The target was a DUF3127 domain-containing protein from Planctomycetia.

Target sequence: MSDSTVSGQVLLIEPVRSFGQSGFRKRLVVIQQARGKTTNYVPLDFVGDACSSVDDLREGDVIRVTYRLSGRRWQRDETAEVRYFLSVEALSFDFVEDARPPARPSGGSERRASRNAQTADSPF

Starting minibinder sequence: DEEEMIRDMFYIAEFLAALYRAKGLSSRRDLRRGARELRNIFRNMGVRDERTIRQFINLFIELVRRQ

Predicted complex (target, then binder):
Amino acid sequence: MSDSTVSGQVLLIEPVRSFGQSGFRKRLVVIQQARGKTTNYVPLDFVGDACSSVDDLREGDVIRVTYRLSGRRWQRDETAEVRYFLSVEALSFDFVEDARPPARPSGGSERRASRNAQTADSPF
Amino acid sequence: DEEEMIRDMFYIAEFLAALYRAKGLSSRRDLRRGARELRNIFRNMGVRDERTIRQFINLFIELVRRQ
Repeated sequence: MSDSTVSGQVLLIEPVRSFGQSGFRKRLVVIQQARGKTTNYVPLDFVGDACSSVDDLREGDVIRVTYRLSGRRWQRDETAEVRYFLSVEALSFDFVEDARPPARPSGGSERRASRNAQTADSPF
Repeated sequence: DEEEMIRDMFYIAEFLAALYRAKGLSSRRDLRRGARELRNIFRNMGVRDERTIRQFINLFIELVRRQ
């Protein structure tokens, strides 16, 4: 796997926020993953132009997210403890879809996981 | 650079809000102190835009008060 991806079910979609003179946009989406008896939660930051793609998402959607890690180093002053911050920045996503047979044997059509509102037939 | 600075400001505001919540600091006096702290931090980082500073102070206050 050459791309960094993470899959899960959309749990939470926050409103977009804009900051600064450029209007830098940021939008939180949290996906969840079943891990045996526990649930793993992955906060994803959609930033800038990627924020508009979130309009296609709804809670409950199962998606595979291509991401990059954004790490920042900060300390208040030279005598203060250094802190490291991490964000998982979402670049794009695909819907996880059920394979459905074509309507006809020889002329069947293929559909990709690009739909955002179709009823999900399978979980992960 | 504005994007990188905005990312830093976001993390710092969230960090301070989490700290205030963990210490139970949510009074009007506490929030004024936190806002003053953030303003000083941001100015030392070189942020000059008072509107942007106020945006993040408002975010800090919102995060401390969130249920």

All structures and binding outcomes described here are computed predictions, with no experimental measurement behind them.

The first mutant, Phe10Ile, changed a residue in the binder's helix 1 that lay against target Phe19 and Lys26. Its interaction was predicted to keep the strength of the starting design, which remained the running best. Ile10 reached the same partners, suggesting that an aliphatic side chain could replace the ring.

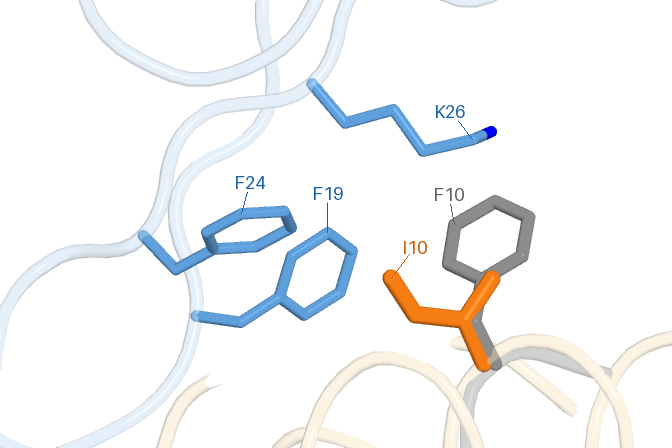
Phe10Ile near target Phe19, Phe24 and Lys26, with the old side chain gray, the new one orange and target residues blue. These views use one predicted model apiece and draw its polar contacts as dashes; the text goes by what most predictions agree on, which may be fewer bonds.

Phe10Asp placed a carboxylate at that same contact. The binder bearing it was predicted to engage the target less tightly than the running best. It adopted another pose, with Asp10 forming a salt bridge to target Arg72. A charged group was probably a poor partner for the target's Phe19 ring.

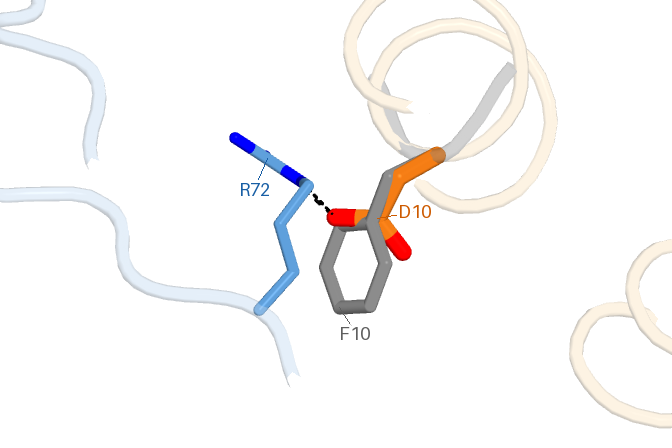
Phe10Asp with target Arg72, the old binder superposed on the new pose.

Arg7Tyr + Ile12Val + Phe56Met altered a salt bridge to target Glu89 and nonpolar contacts with target Trp74 and Phe19, respectively. In silico, affinity declined sharply. The binder was repositioned: Tyr7 lay against target Arg72, Phe85 and Ser87, Val12 moved to Phe19 and Phe24, and Met56 only grazed Trp74. No single mutation could be blamed.

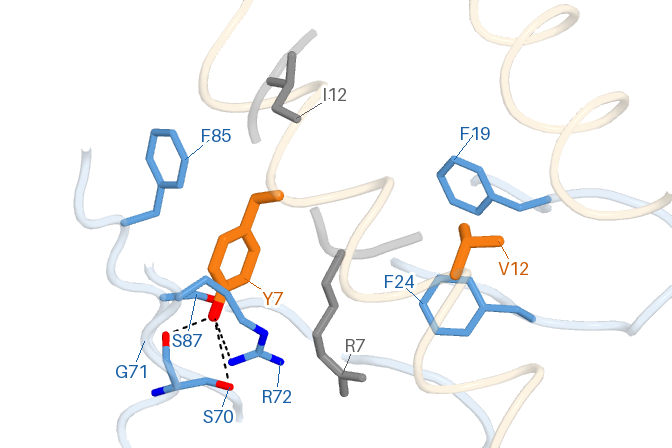
Arg7Tyr and Ile12Val amid target Phe19, Phe24, Ser70, Arg72, Phe85 and Ser87.

In Glu3Tyr + Tyr11Ile + Glu62Trp, the original Glu3 touched target Phe24, Tyr11 covered target Arg72, Phe85 and Ser87, and Glu62 in helix 3 paired with target Arg17. Upon these mutations, the modelled complex formed far less readily. Tyr3 still met Phe24, but Ile11 no longer reached Ser87, and Trp62 rested on Arg17 without a salt bridge. Either loss may have contributed.

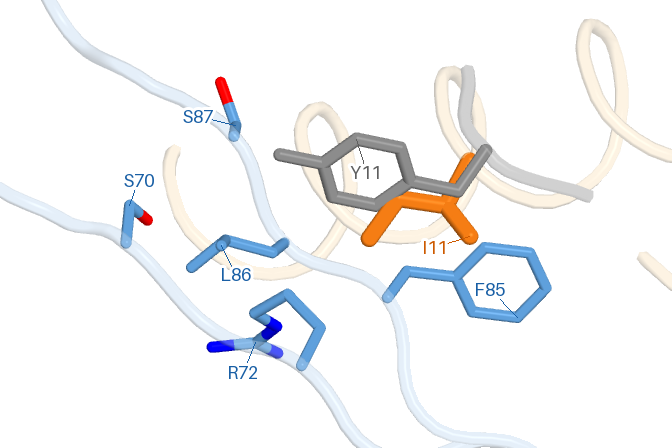
Tyr11Ile beside target Ser70, Arg72, Phe85, Leu86 and Ser87.

Arg7Gln + Glu37Met + Gln55Glu replaced the salt-bridge partners of target Glu89 and Arg76, along with a helix 3 residue that touched target Phe19 and hydrogen-bonded to the Gly20 backbone. Once these were made, the binder was expected to grip more loosely than the running best. Glu55 preserved its contacts, Gln7 lay against target Phe24, and Met37 had no stable partner. The lost charge pairs were a possible cause, though neither was isolated here.

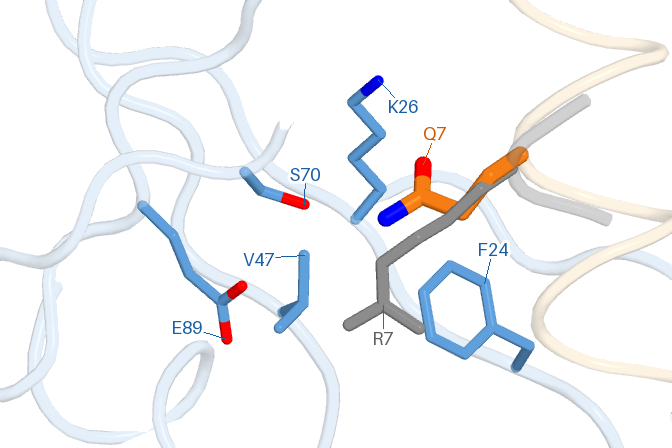
Arg7Gln with target Phe24, Lys26, Val47, Ser70 and Glu89.

Leu59Gln changed a helix 3 residue resting on target Phe19. The predicted interaction lost strength against the running best. Gln59 still touched Phe19 and added a hydrogen bond to target Arg17, which apparently did not compensate for placing a polar amide beside the ring.

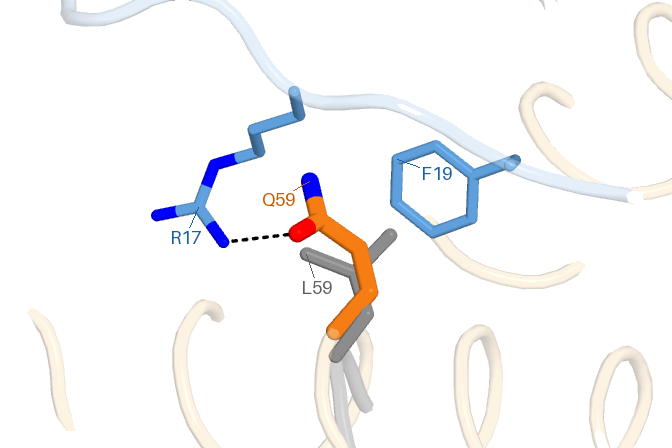
Leu59Gln next to target Arg17 and Phe19.

Phe15Trp enlarged a helix 1 residue seated among target Trp74, Arg83 and Phe85. This binder was predicted to engage about as tightly as the running best and was not retained. Its pose differed, with Trp15 against target Ser22, Gly23 and Phe24, so the result did not show that the original site could hold an indole.

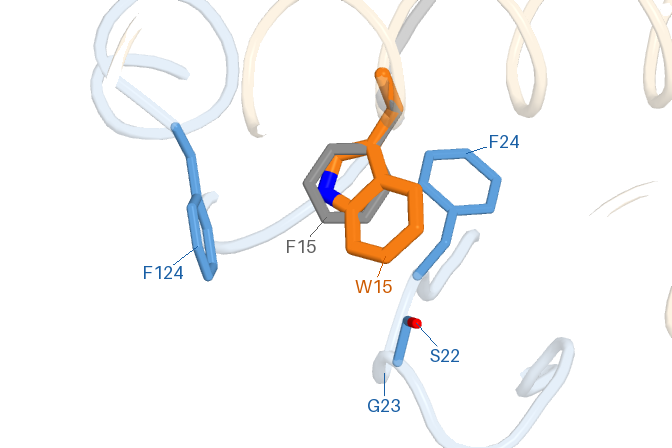
Phe15Trp with target Ser22, Gly23, Phe24 and Phe124, the old binder overlaid on the new pose.

Asp8Leu + Phe15Tyr + Arg51Lys changed a salt-bridge partner of target Arg72, the same Phe15, and a helix 3 residue with no lasting target contact. In silico, affinity improved, and this mutant became the running best. Leu8 nestled against target Arg72, Trp74 and Phe85. Tyr15 kept the phenylalanine's contacts and hydrogen-bonded to target Arg83, while Lys51 stayed unengaged. Fuller coverage of the aromatic patch was a plausible explanation, but individual contributions were unresolved.

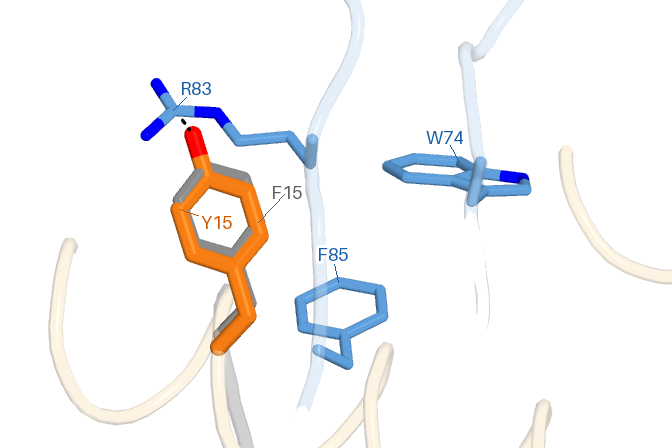
Phe15Tyr among target Trp74, Arg83 and Phe85.

Ala18Glu altered a helix 1 position with no persistent target contact. The modelled complex formed about as readily, and the running best stood. Glu18 found no partner either. The bond from binder Tyr15 to target Arg83 disappeared without evident cost, suggesting that it mattered little.

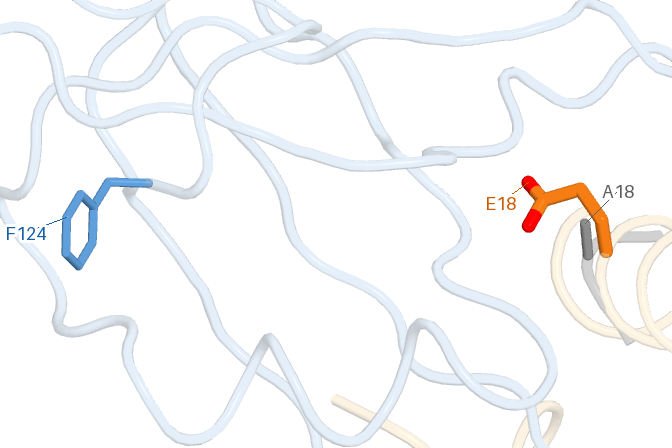
Ala18Glu shown with target Phe124.

Tyr11Glu removed a ring that, in the running best, hydrogen-bonded to target Ser70 and touched Arg72, Phe85, Leu86 and Ser87. Once it was made, the binder was expected to grip more tightly, and the mutation was carried forward. Glu11 formed a salt bridge with target Arg72 and still touched Phe85. Supplying an acid to this arginine, which had lost binder Asp8 as a partner, probably outweighed the lost contacts, including a salt bridge from binder Glu14 to target Lys26.

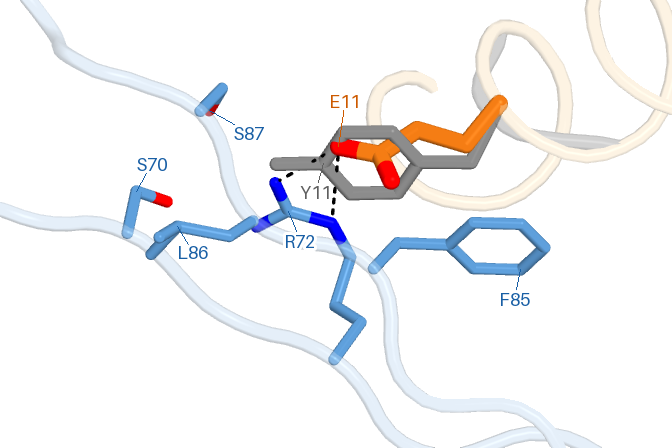
Tyr11Glu beside target Ser70, Arg72, Phe85, Leu86 and Ser87.

Arg32Glu reversed a charge in helix 2, at a position without a regular target partner. The predicted interaction kept the strength of the running best, which was left unchanged. Glu32 also lay clear of the target, consistent with the lack of effect.

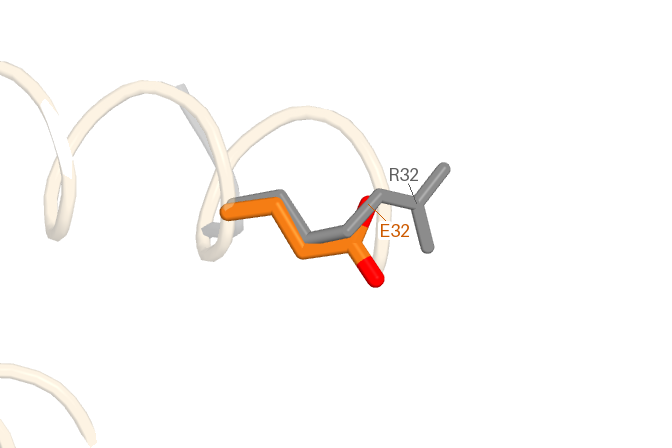
Arg32Glu, with no target residue near enough to be drawn.

Ile12Lys + Ile41Asn replaced isoleucines in helices 1 and 2 that both touched target Trp74, with Ile41 also reaching Arg76. The binder bearing them was predicted to engage far less tightly than the running best. The pose changed, and neither new residue held a target contact. The polar pair probably dismantled the nonpolar seat for Trp74, although their separate effects were unknown.

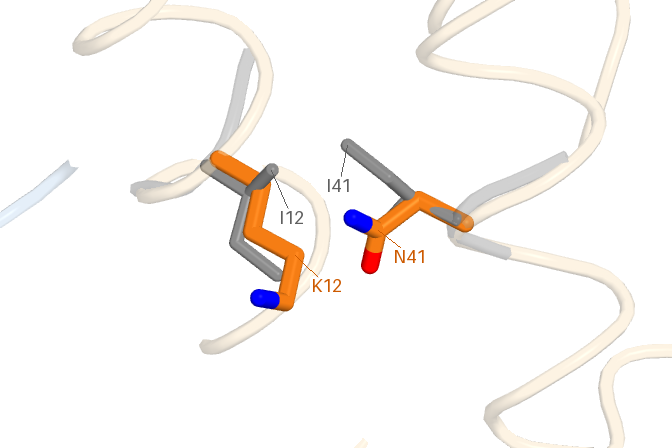
Ile12Lys and Ile41Asn, with the old binder superposed on the new pose and no target residue within drawing range.

Glu4Lys + Leu8Met changed a helix 1 acid that by then paired with target Arg72, and the leucine lying against target Arg72, Trp74 and Phe85. In silico, affinity fell steeply. The binder docked differently, leaving Lys4 unpartnered and Met8 against target Phe19 and Lys26. Repulsion between Lys4 and Arg72 was a candidate cause, but this mutant could not separate it from the methionine's effect.

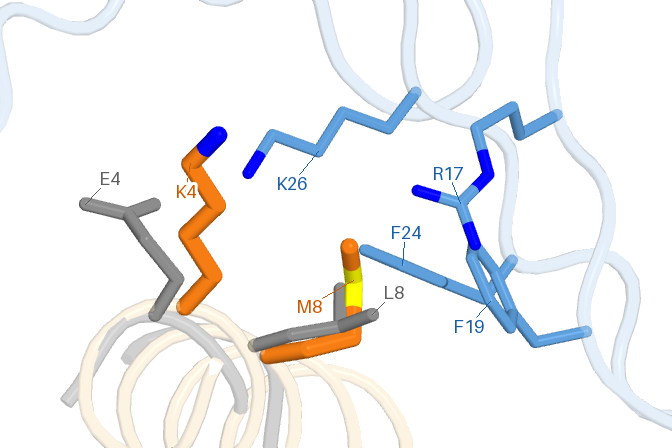
Glu4Lys and Leu8Met with target Arg17, Phe19, Phe24 and Lys26, the old binder overlaid on the new pose.

Phe10Ile + Phe56Ile exchanged the rings in helices 1 and 3 that flanked target Phe19, with Phe10 also touching Lys26. The modelled complex formed more readily, making this the running best. Both isoleucines contacted Phe19. Binder Arg7 and Asp49 gained hydrogen bonds to target Ser87 and Gln21, respectively, while binder Leu59 left Phe19. Smaller side chains may have let the target's ring settle better. Phe10Ile alone had been neutral in an earlier background, so the gain could have come from Phe56Ile or from the combination.

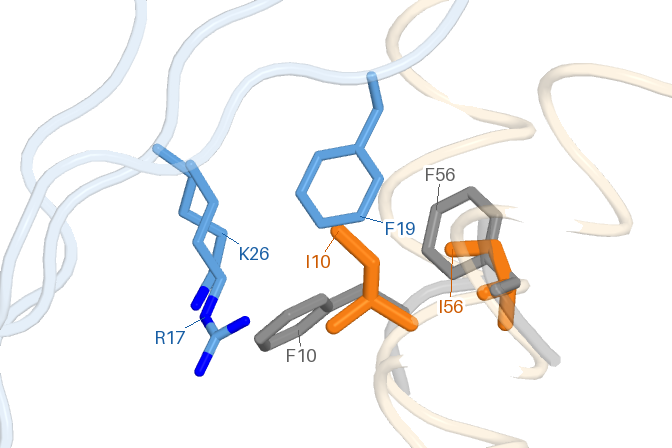
Phe10Ile and Phe56Ile around target Phe19, with Arg17 and Lys26 also drawn.

Glu37Val removed the helix 2 salt bridge to target Arg76. Once it was made, the binder was expected to grip about as tightly as the running best, and the mutation was not kept. Val37 made no stable contact, and binder Ile41 also lost touch with Arg76. This target loop residue therefore seemed to contribute little.

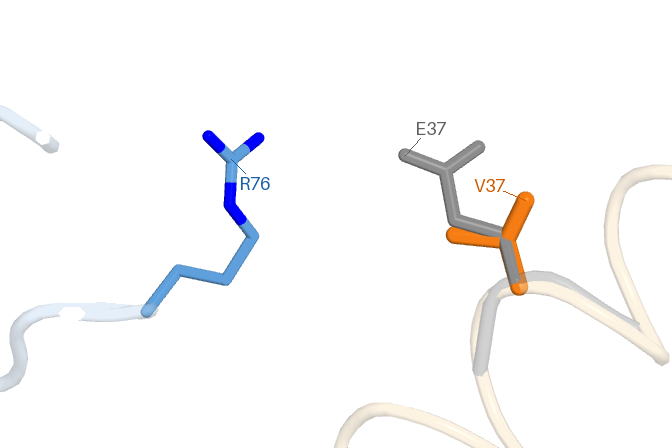
Glu37Val near target Arg76.

Leu8Ile + Glu11Tyr altered neighboring residues that both touched target Arg72 and Phe85, with Leu8 also reaching Trp74 and Glu11 supplying a salt bridge. The predicted interaction lost strength against the running best. Ile8 fell short of Trp74, and Tyr11 hydrogen-bonded to target Arg83 instead of pairing with Arg72. The decline agreed with the earlier preference for Glu11, although Ile8 may have added to it.

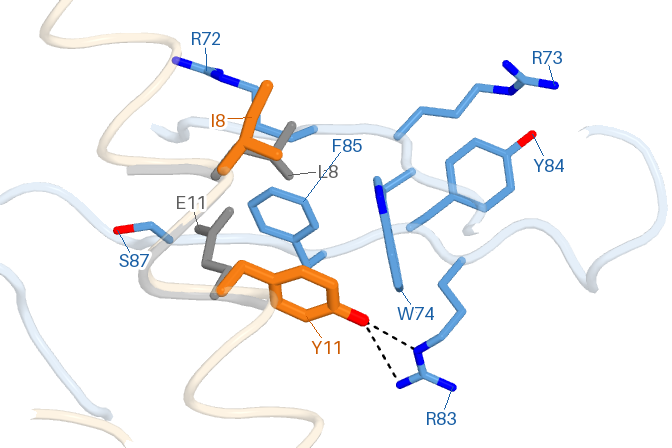
Leu8Ile and Glu11Tyr with target Arg72, Trp74, Arg83, Phe85 and their neighbors.

Glu4Lys was next made alone, replacing the acid paired with target Arg72. The binder bearing it was predicted to engage far less tightly than the running best. Lys4 held no target contact. The charge reversal was thus sufficient for a large loss, probably because it both broke the salt bridge and brought a positive charge toward the arginine.

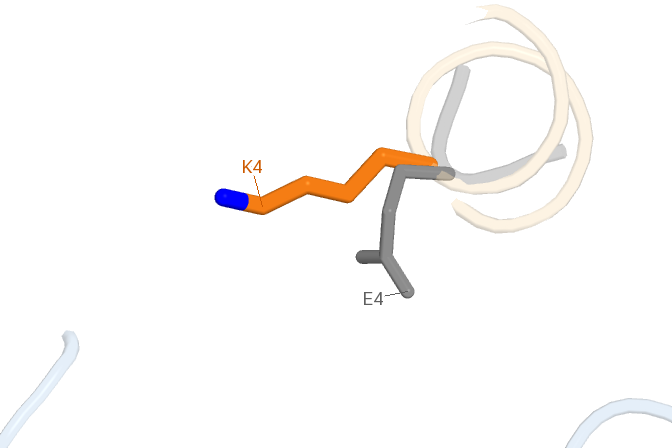
Glu4Lys, with the old binder superposed on the new pose and no target residue close enough to show.

Glu37Trp placed a bulky ring at the position paired with target Arg76. In silico, affinity was on par with the running best, which was retained. Trp37 leaned against Arg76 without a salt bridge. Together with Glu37Val, this suggested that neither charge nor size mattered much here.

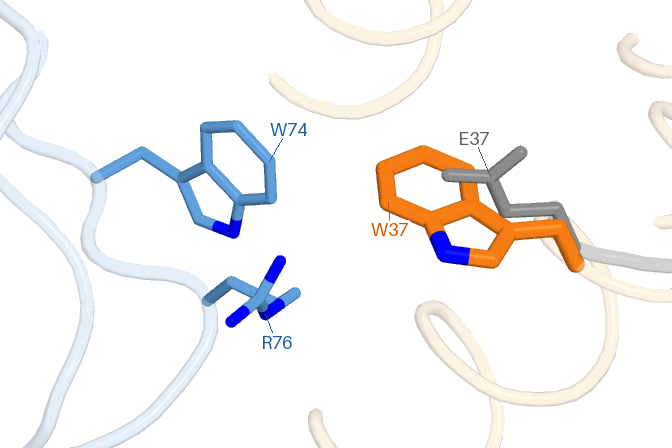
Glu37Trp beside target Trp74 and Arg76.

Glu3Trp changed a residue near the start of helix 1 that touched target Phe24. The modelled complex formed about as readily, and the mutation was not adopted. Trp3 contacted target Phe24 and Gly48, but binder Glu2 and Asp49 lost their hydrogen bonds to target Gln21, perhaps offsetting the added surface.

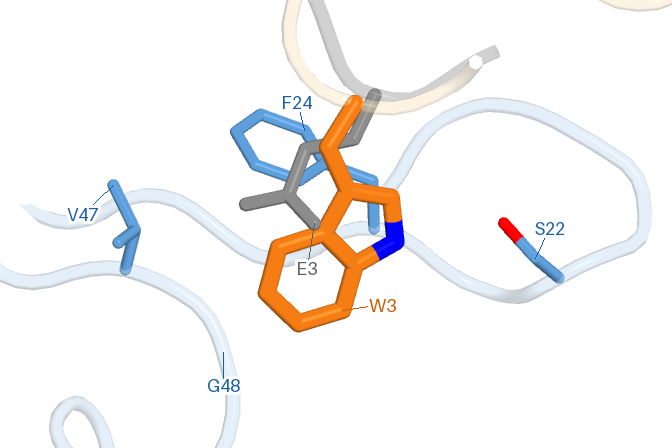
Glu3Trp with target Ser22, Phe24, Val47 and Gly48.

The best design overall carried Asp8Leu + Phe10Ile + Tyr11Glu + Phe15Tyr + Arg51Lys + Phe56Ile. It was predicted to bind far better than the starting design, and its interface was modelled with confidence.

Final sequence: DEEEMIRLMIEIAEYLAALYRAKGLSSRRDLRRGARELRNIFRNMGVRDEKTIRQIINLFIELVRRQ

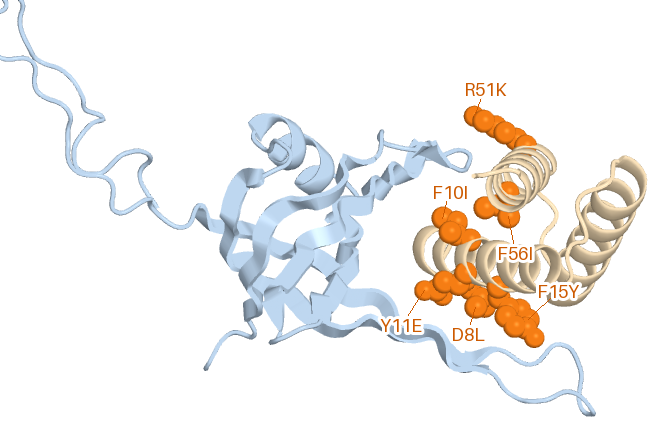
The final complex, with the target pale blue, the binder pale orange and side chains differing from the start as orange spheres.

Overall, the predictions favored nonpolar coverage of two aromatic patches on the target. Target Phe19 was held by binder Ile6, Ile10 and Ile56, with Ile6 also reaching Phe24. The patch around target Trp74 and Phe85 was covered by binder Leu8, Ile12, Tyr15 and Ile41. At target Arg72, they favored acids at binder positions 4 and 11. The binder's Arg7 and Glu62 kept salt bridges to target Glu89 and Arg17, but were changed only alongside other residues, so their importance remained uncertain. Binder positions 3, 18, 32 and 37 tolerated single substitutions without predicted gain.

The predictions argued against lysine at binder position 4, aspartate at 10, glutamine at 59, and polar residues at 12 and 41 together. They favored aliphatic side chains around target Phe19, a nonpolar seat for Trp74, and negative charge facing Arg72.